# Mutating a nanobody against ribosomal protein bL27

The target was bL27, a protein of the large ribosomal subunit, from the Patescibacteria group of bacteria. Its site combined a strand surface of mixed hydrophobic and basic residues with neighboring loops, including the lysine-rich C-terminal tail.

Target sequence: MAHKKAGGSTTLGRESESKRLGVKLQDGQYAKVGAILIRQRGTKYHPGLNVKKGKDDTLFSTIAGFVKFTTKKLLKFNGQLKDSKIVNVLPTAPIKK

Starting nanobody: QVQLVESGGGLVQAGGSLRLSCVVSGSYSSNYAMGWYRQAPGKQRELVAAIFSDGDKAYVDSVKGRFTISKDNAKKTVYLQMNSLKPEDTADYFCNLPDLDNPSDGVWGQGTQVTVSS

This is the structural model for those sequences.
Amino acid sequence: MAHKKAGGSTTLGRESESKRLGVKLQDGQYAKVGAILIRQRGTKYHPGLNVKKGKDDTLFSTIAGFVKFTTKKLLKFNGQLKDSKIVNVLPTAPIKK
Amino acid sequence: QVQLVESGGGLVQAGGSLRLSCVVSGSYSSNYAMGWYRQAPGKQRELVAAIFSDGDKAYVDSVKGRFTISKDNAKKTVYLQMNSLKPEDTADYFCNLPDLDNPSDGVWGQGTQVTVSS
């Protein structure tokens, strides 16, 4: 009944899986509310529409919808434009025109 | 810096049409997306339509087939054509340029009220 109070939690393997960084949902895939889109250290990918960044730089969806990656050019410290990757979640799949 | 001005709202009967405009002043050409949002009384602001720099568009299900987002880069204007309007479409409509670091704090316009009477 009180077996949960044992202090034998010296196994540290729980956090080793969080080192599997990367894109978790690809462009066009469906995300549920709160779905993890990207695990990263730093902001290689930026949060776009309906996406938020957590304290550990993880990007997650705030709605259920379809993942869309986009690129925006940003002015960097050297005065050069560099492509920045943005992940969005859309309520319906994008319509190409 | 960037400023957004919405216009085109008003009172319309159900089944009618309105065209919203969002004029962008400043540096628009490098933006990856523009969104139209709406907020009805007592509800949270929701994305209604988005247009991306690659020409892709997205809509919320409740407006798909009735609303069309478009842009005119020469006029730096984004439009929302709203057809077959329903009372449920009554809301304040806002255009938005998302901020990369904080999308909810991106550039917003003042809003334009759309009221659809039954």

Residues are numbered sequentially along each chain, without an antibody numbering scheme. All structures and binding effects came from computational predictions of the interface, and none was measured.

In the starting model, the nanobody's CDR2 lay across the strands and along the tail. CDR1 sat near target K72, CDR3 reached the loop around target H46, and framework residues touched target P91.

## Round 1: F52→Y and Y59→D

With F52→Y and Y59→D in CDR2, predicted binding was much weaker. Binder F52 had packed against target L49, K68, T70, N88 and L90, while binder Y59 hydrogen-bonded through backbone to target T92 and rested on I95. The variant could not be placed reliably. An added hydroxyl or a charge replacing a ring might have disturbed that packing, and neither was kept.

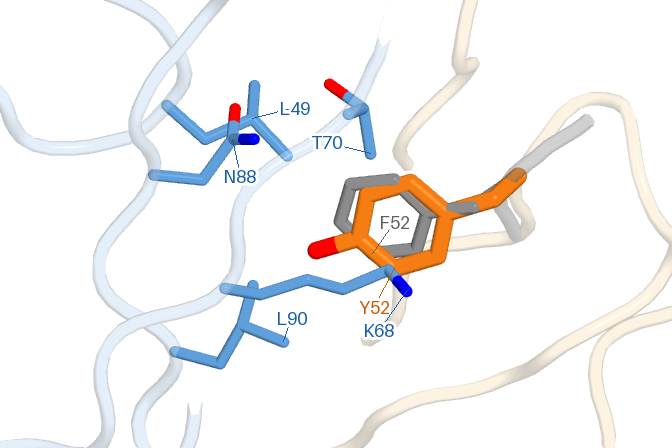
F52→Y, overlaid on the earlier pose near target L49, K68, T70, N88 and L90, with the old side chain gray, the new one orange and target residues blue. The close-ups each come from a single predicted structure, whose polar contacts are dashed; a bond that most other predictions lack is treated as absent in the text.

## Round 2: G55→A and L100→I

G55→A in CDR2 and L100→I in CDR3 reduced predicted binding. Binder G55 had only grazed the tail, whereas L100 lay against target H46, K72, L74 and I86. Both mutations can restrict backbone conformation, but without a dependable pose the cause remained open. The starting design stayed ahead.

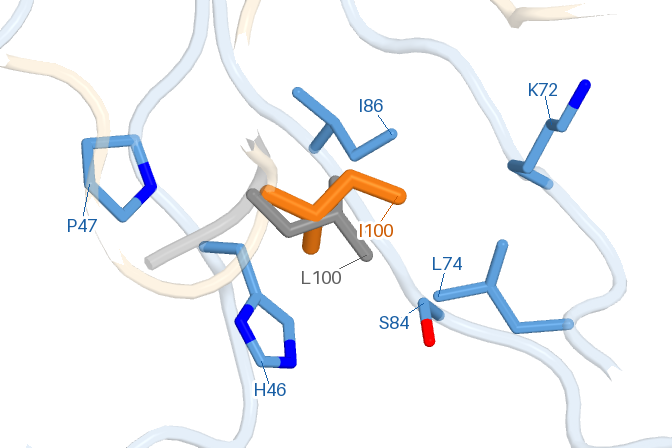
L100→I among target H46, K72, L74 and I86.

## Round 3: D56→T and K57→T

The CDR2 pair D56→T and K57→T was predicted to be harmful and was dropped. Binder D56 had formed a salt bridge with target K68 and packed against P94 and K96, and binder K57 shared a backbone hydrogen bond with target I95. No convincing pose emerged. Threonine cannot replace a carboxylate between lysines, which may have contributed.

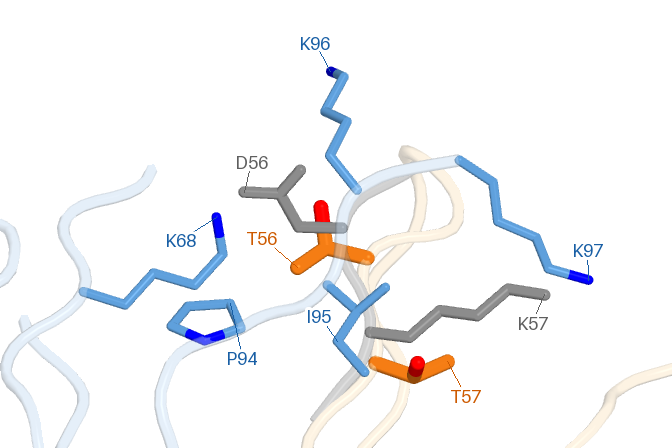
D56→T and K57→T beside target K68, P94, I95 and K96.

## Round 4: Y32→V and Y59→N

Predicted binding fell sharply with Y32→V in CDR1 and Y59→N in CDR2. The binder lost the ring that covered target T70, K72 and I86 as well as the one against target I95. Smaller side chains probably covered less surface, although the variant's placement was too uncertain to confirm this. The start remained the best design so far.

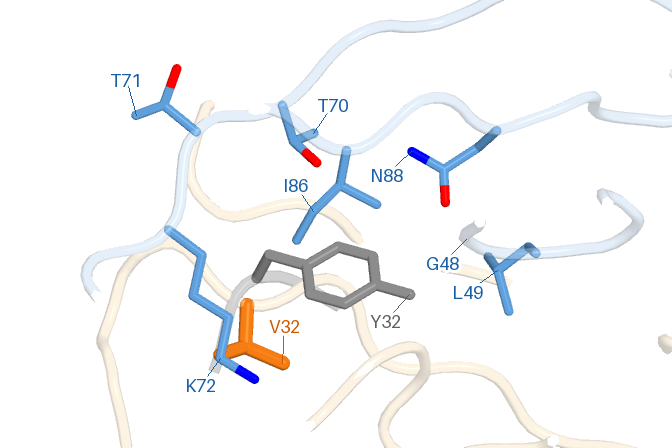
Y32→V near target T70, K72 and I86.

## Round 5: K57→I and P103→L

K57→I in CDR2 and P103→L in CDR3 improved predicted binding. Binder I57 kept the backbone hydrogen bond to target I95 and added packing against I95 and K97. A hydrophobic side chain plausibly suited this positively charged tail better than another lysine. Binder G55 also gained a backbone hydrogen bond to target K97, and framework L47 met target N50, although binder Y59 left I95.

Binder L103 made no persistent contact where proline had touched target P47 and G48. The new contacts thus pointed toward I57, without isolating it. Both mutations were carried forward.

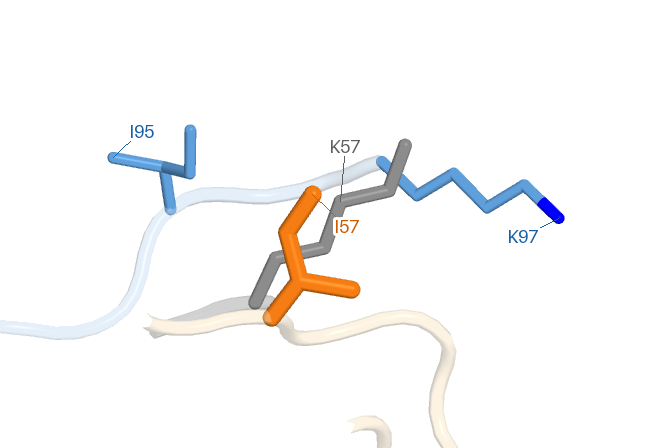
K57→I alongside target I95 and K97.

## Round 6: L100→N and D105→E

Predicted binding was stronger with L100→N and D105→E in CDR3. Binder L100 had packed on target H46 and I86, yet asparagine merely brushed K72. Binder D105 had formed a salt bridge with target K52, while glutamate found no lasting partner. These losses did not explain the gain, but the variant became the best design so far.

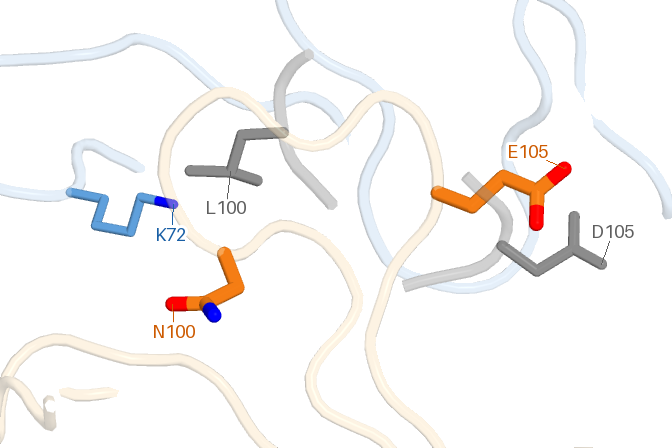
L100→N and D105→E with target K72, the old binder overlaid on the new pose.

## Round 7: G55→Y and D101→Y

G55→Y in CDR2 and D101→Y in CDR3 were predicted to destabilize the complex greatly. Binder Y55 lost glycine's backbone hydrogen bond to target K97, and position 101 shifted from target L74 to H46. Nearby, binder D54 lost its salt bridge to target K68, and D56 stopped packing on K68 and P94. This suggested that a side chain at 55 unsettled the CDR2 turn. The round 6 design was retained.

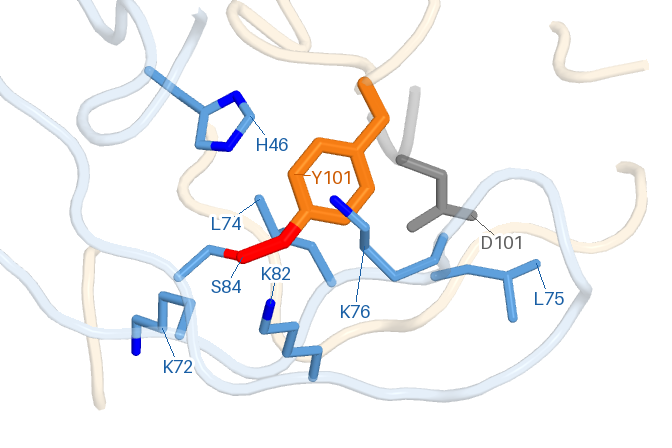
D101→Y near target H46, K72 and L74.

## Round 8: D56→N and D99→T

After D56→N in CDR2 and D99→T in CDR3, predicted binding was far weaker. Binder D56 had formed salt bridges with target K68 and K96. Binder D99 had formed one with target K72, along with a backbone hydrogen bond and packing on H46. Neutralizing both acids probably cost attraction to this basic surface, though no reliable pose was available to check. Both aspartates stayed.

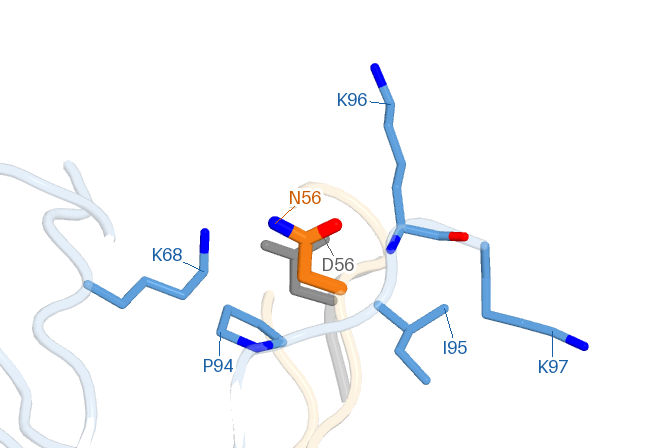
D56→N between target K68 and the tail residues P94 to K97.

## Round 9: F52→L and Y59→W

F52→L with Y59→W in CDR2 greatly reduced predicted binding. Binder L52 still touched target K68, T70 and L90 but no longer reached L49 or N88, apparently covering less than the flat ring had. Binder W59 kept the backbone hydrogen bond to target T92 and added packing on I95. Meanwhile, binder D56 lost its packing on target K68 and P94 and its salt bridge to K96. The pair was discarded.

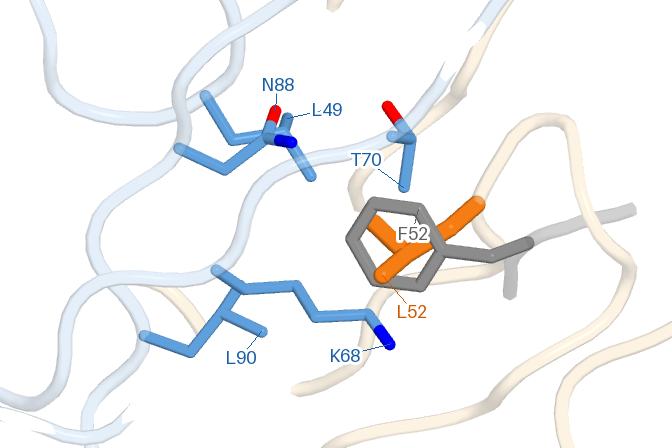
F52→L facing target L49, K68, T70, N88 and L90.

## Round 10: I57→P and P98→I

I57→P in CDR2 and P98→I in CDR3 were predicted to be very harmful, and the round 6 design stood. The variant had no trustworthy pose. Proline lacks an amide hydrogen and could have broken the backbone pairing between binder 57 and target I95. Replacing binder P98, which had rested on target G48 and L49, may also have loosened CDR3.

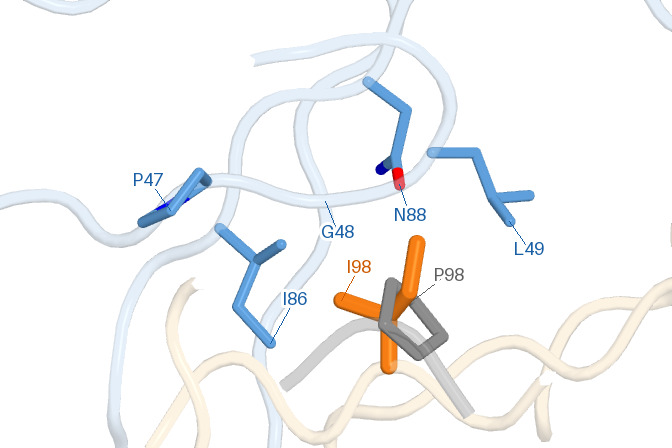
P98→I overlaid on the earlier pose near target G48, L49 and I86.

## Round 11: D56→S and P98→V

Predicted binding was weaker with D56→S in CDR2 and P98→V in CDR3. Binder S56 offered only a hydrogen bond to target K68 in place of aspartate's salt bridges and packing. Binder V98 kept target G48 but exchanged L49 for I86. Binder N31 gained contacts with target T70, K72 and S84, while binder L47 left target P91 and binder F52 left T70. The interface seemed to have shifted unprofitably, and neither mutation was kept.

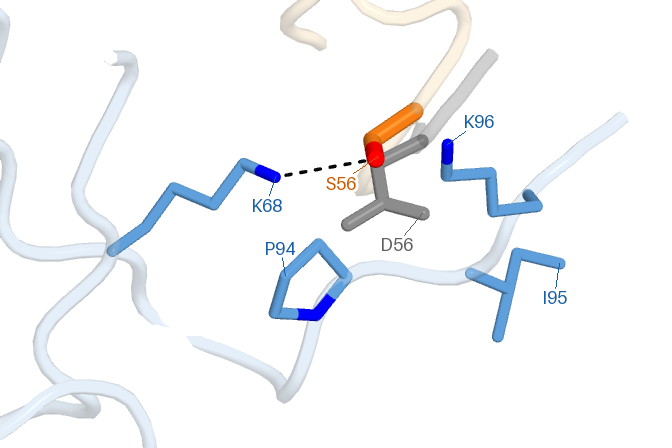
D56→S beside target K68, P94 and K96.

## Round 12: Y59→F and N96→K

Y59→F in CDR2 and N96→K in CDR3 were predicted to stabilize the complex. Binder F59 preserved the backbone hydrogen bond to target T92, which needed no ring hydroxyl. Binder K96, like asparagine, only skimmed the loop at target L49. Binder I57 regained packing on target I95, but the contacts explained little else. This became the best design so far.

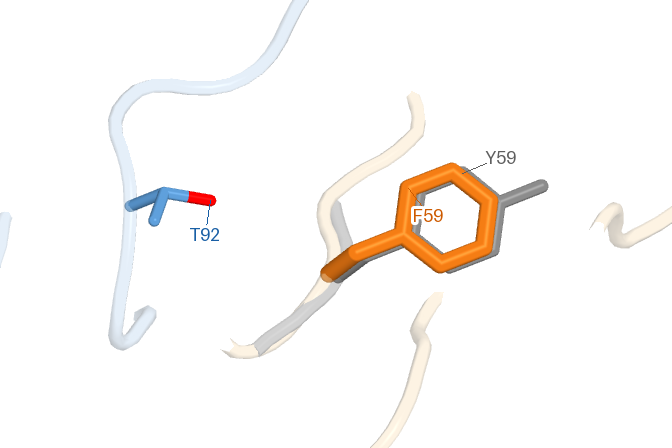
Y59→F next to target T92.

## Round 13: S104→D and G106→Q

With S104→D and G106→Q in CDR3, predicted binding improved, and both were carried forward. Binder 104 went from grazing target P47 and K53 to grazing H46, and 106 had no consistent contact before or after. The gains lay elsewhere: binder L103 packed on target H46, binder D99 on target K72, and binder L47 on target L49. The mutations may have acted through loop shape or overall charge.

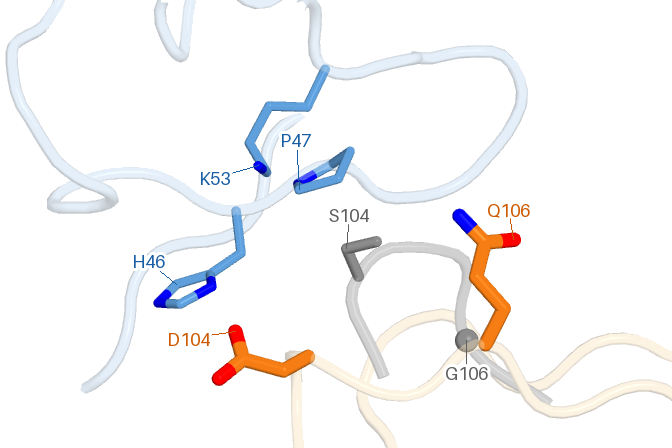
S104→D and G106→Q near target H46, P47 and K53.

## Round 14: F59→Y and L103→E

Restoring tyrosine in CDR2 with F59→Y, together with L103→E in CDR3, reduced predicted binding. The backbone hydrogen bond from binder 59 to target T92 survived. Binder L103, however, had by now settled against target H46, L74 and I86, and glutamate abandoned them for a slight contact with K53. A charge probably suited that largely hydrophobic patch poorly, even though binder D99 gained packing on target I86. The round 13 design held.

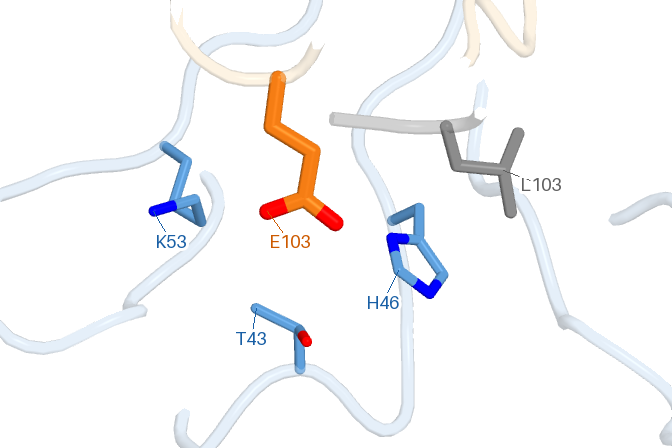
L103→E near target H46 and K53, the old binder overlaid on the new pose.

## Round 15: K96→N and P98→I

The CDR3 mutations K96→N and P98→I left predicted binding much weaker. Binder 96 remained marginal, and I98 kept target G48 and L49 while adding I86, which binder N100 also reached. However, framework Y37 lost its hydrogen bonds and packing with target N50. Extra local packing may have come at the price of shifting the framework, and the pair was rejected.

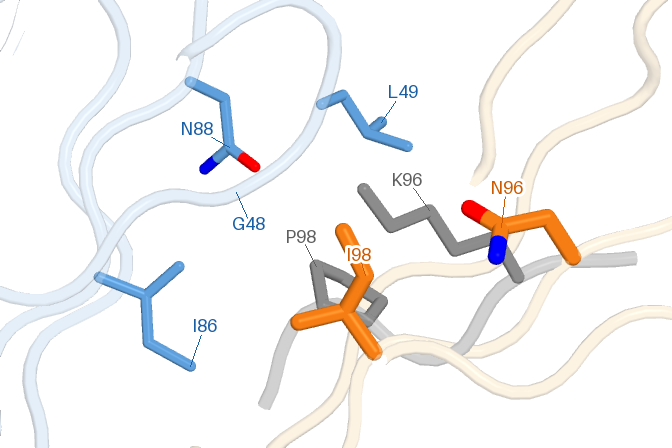
P98→I and K96→N near target G48, L49 and I86.

## Round 16: F52→Y and D56→Y

F52→Y and D56→Y in CDR2 were predicted to destabilize the complex. Binder Y52 gained a hydrogen bond to target N88 but lost L49. Binder Y56 packed on target K68, P94, I95 and K96 without aspartate's salt bridges, and binder A58 gained target P94. The added contacts apparently could not replace charge pairing and hydrophobic fit, so neither mutation was adopted.

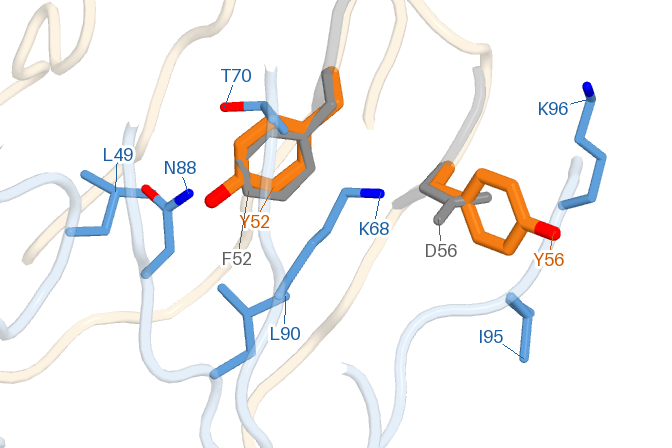
F52→Y and D56→Y with target L49, K68, N88, I95 and K96.

## What the predictions favored

The best design overall came from round 13, with a confidently modelled interface and much stronger predicted binding than the start. It carried K57→I, Y59→F, N96→K, L100→N, P103→L, S104→D, D105→E and G106→Q.

Final nanobody: QVQLVESGGGLVQAGGSLRLSCVVSGSYSSNYAMGWYRQAPGKQRELVAAIFSDGDIAFVDSVKGRFTISKDNAKKTVYLQMNSLKPEDTADYFCKLPDNDNLDEQVWGQGTQVTVSS

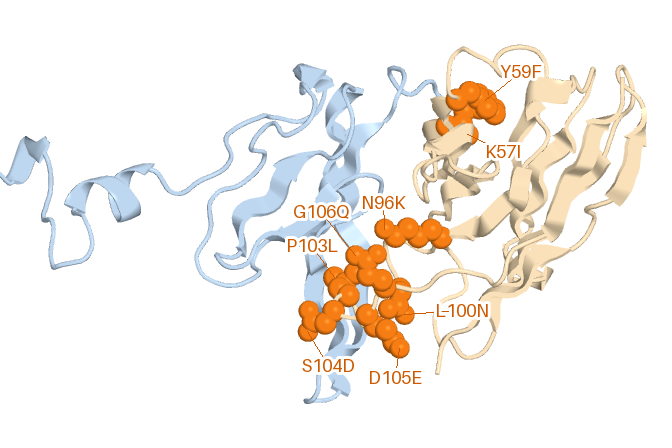
The final complex, with the target pale blue, the binder pale orange and side chains that differ from the start as orange spheres.

Because mutations came in pairs, individual preferences remained inferences. In CDR2, the predictions favored phenylalanine at binder 52 over target L49 and L90, with aspartates at 54 and 56 facing target K68 and K96. They also favored backbone hydrogen bonds along the target's tail, from binder G55, a hydrophobic I57 and an aromatic F59.

In CDR3, they favored proline at 98 against target G48 and L49, an acid at 99 for target K72, and leucine at 103 on target H46, L74 and I86. Framework Y37, L47 and V60 completed the interface at target L49, N50 and P91.

The changes to avoid were those that repeatedly accompanied weaker predicted binding: replacing binder F52 or P98, adding a side chain at 55, removing the charge at 56, or putting a small polar residue at 59.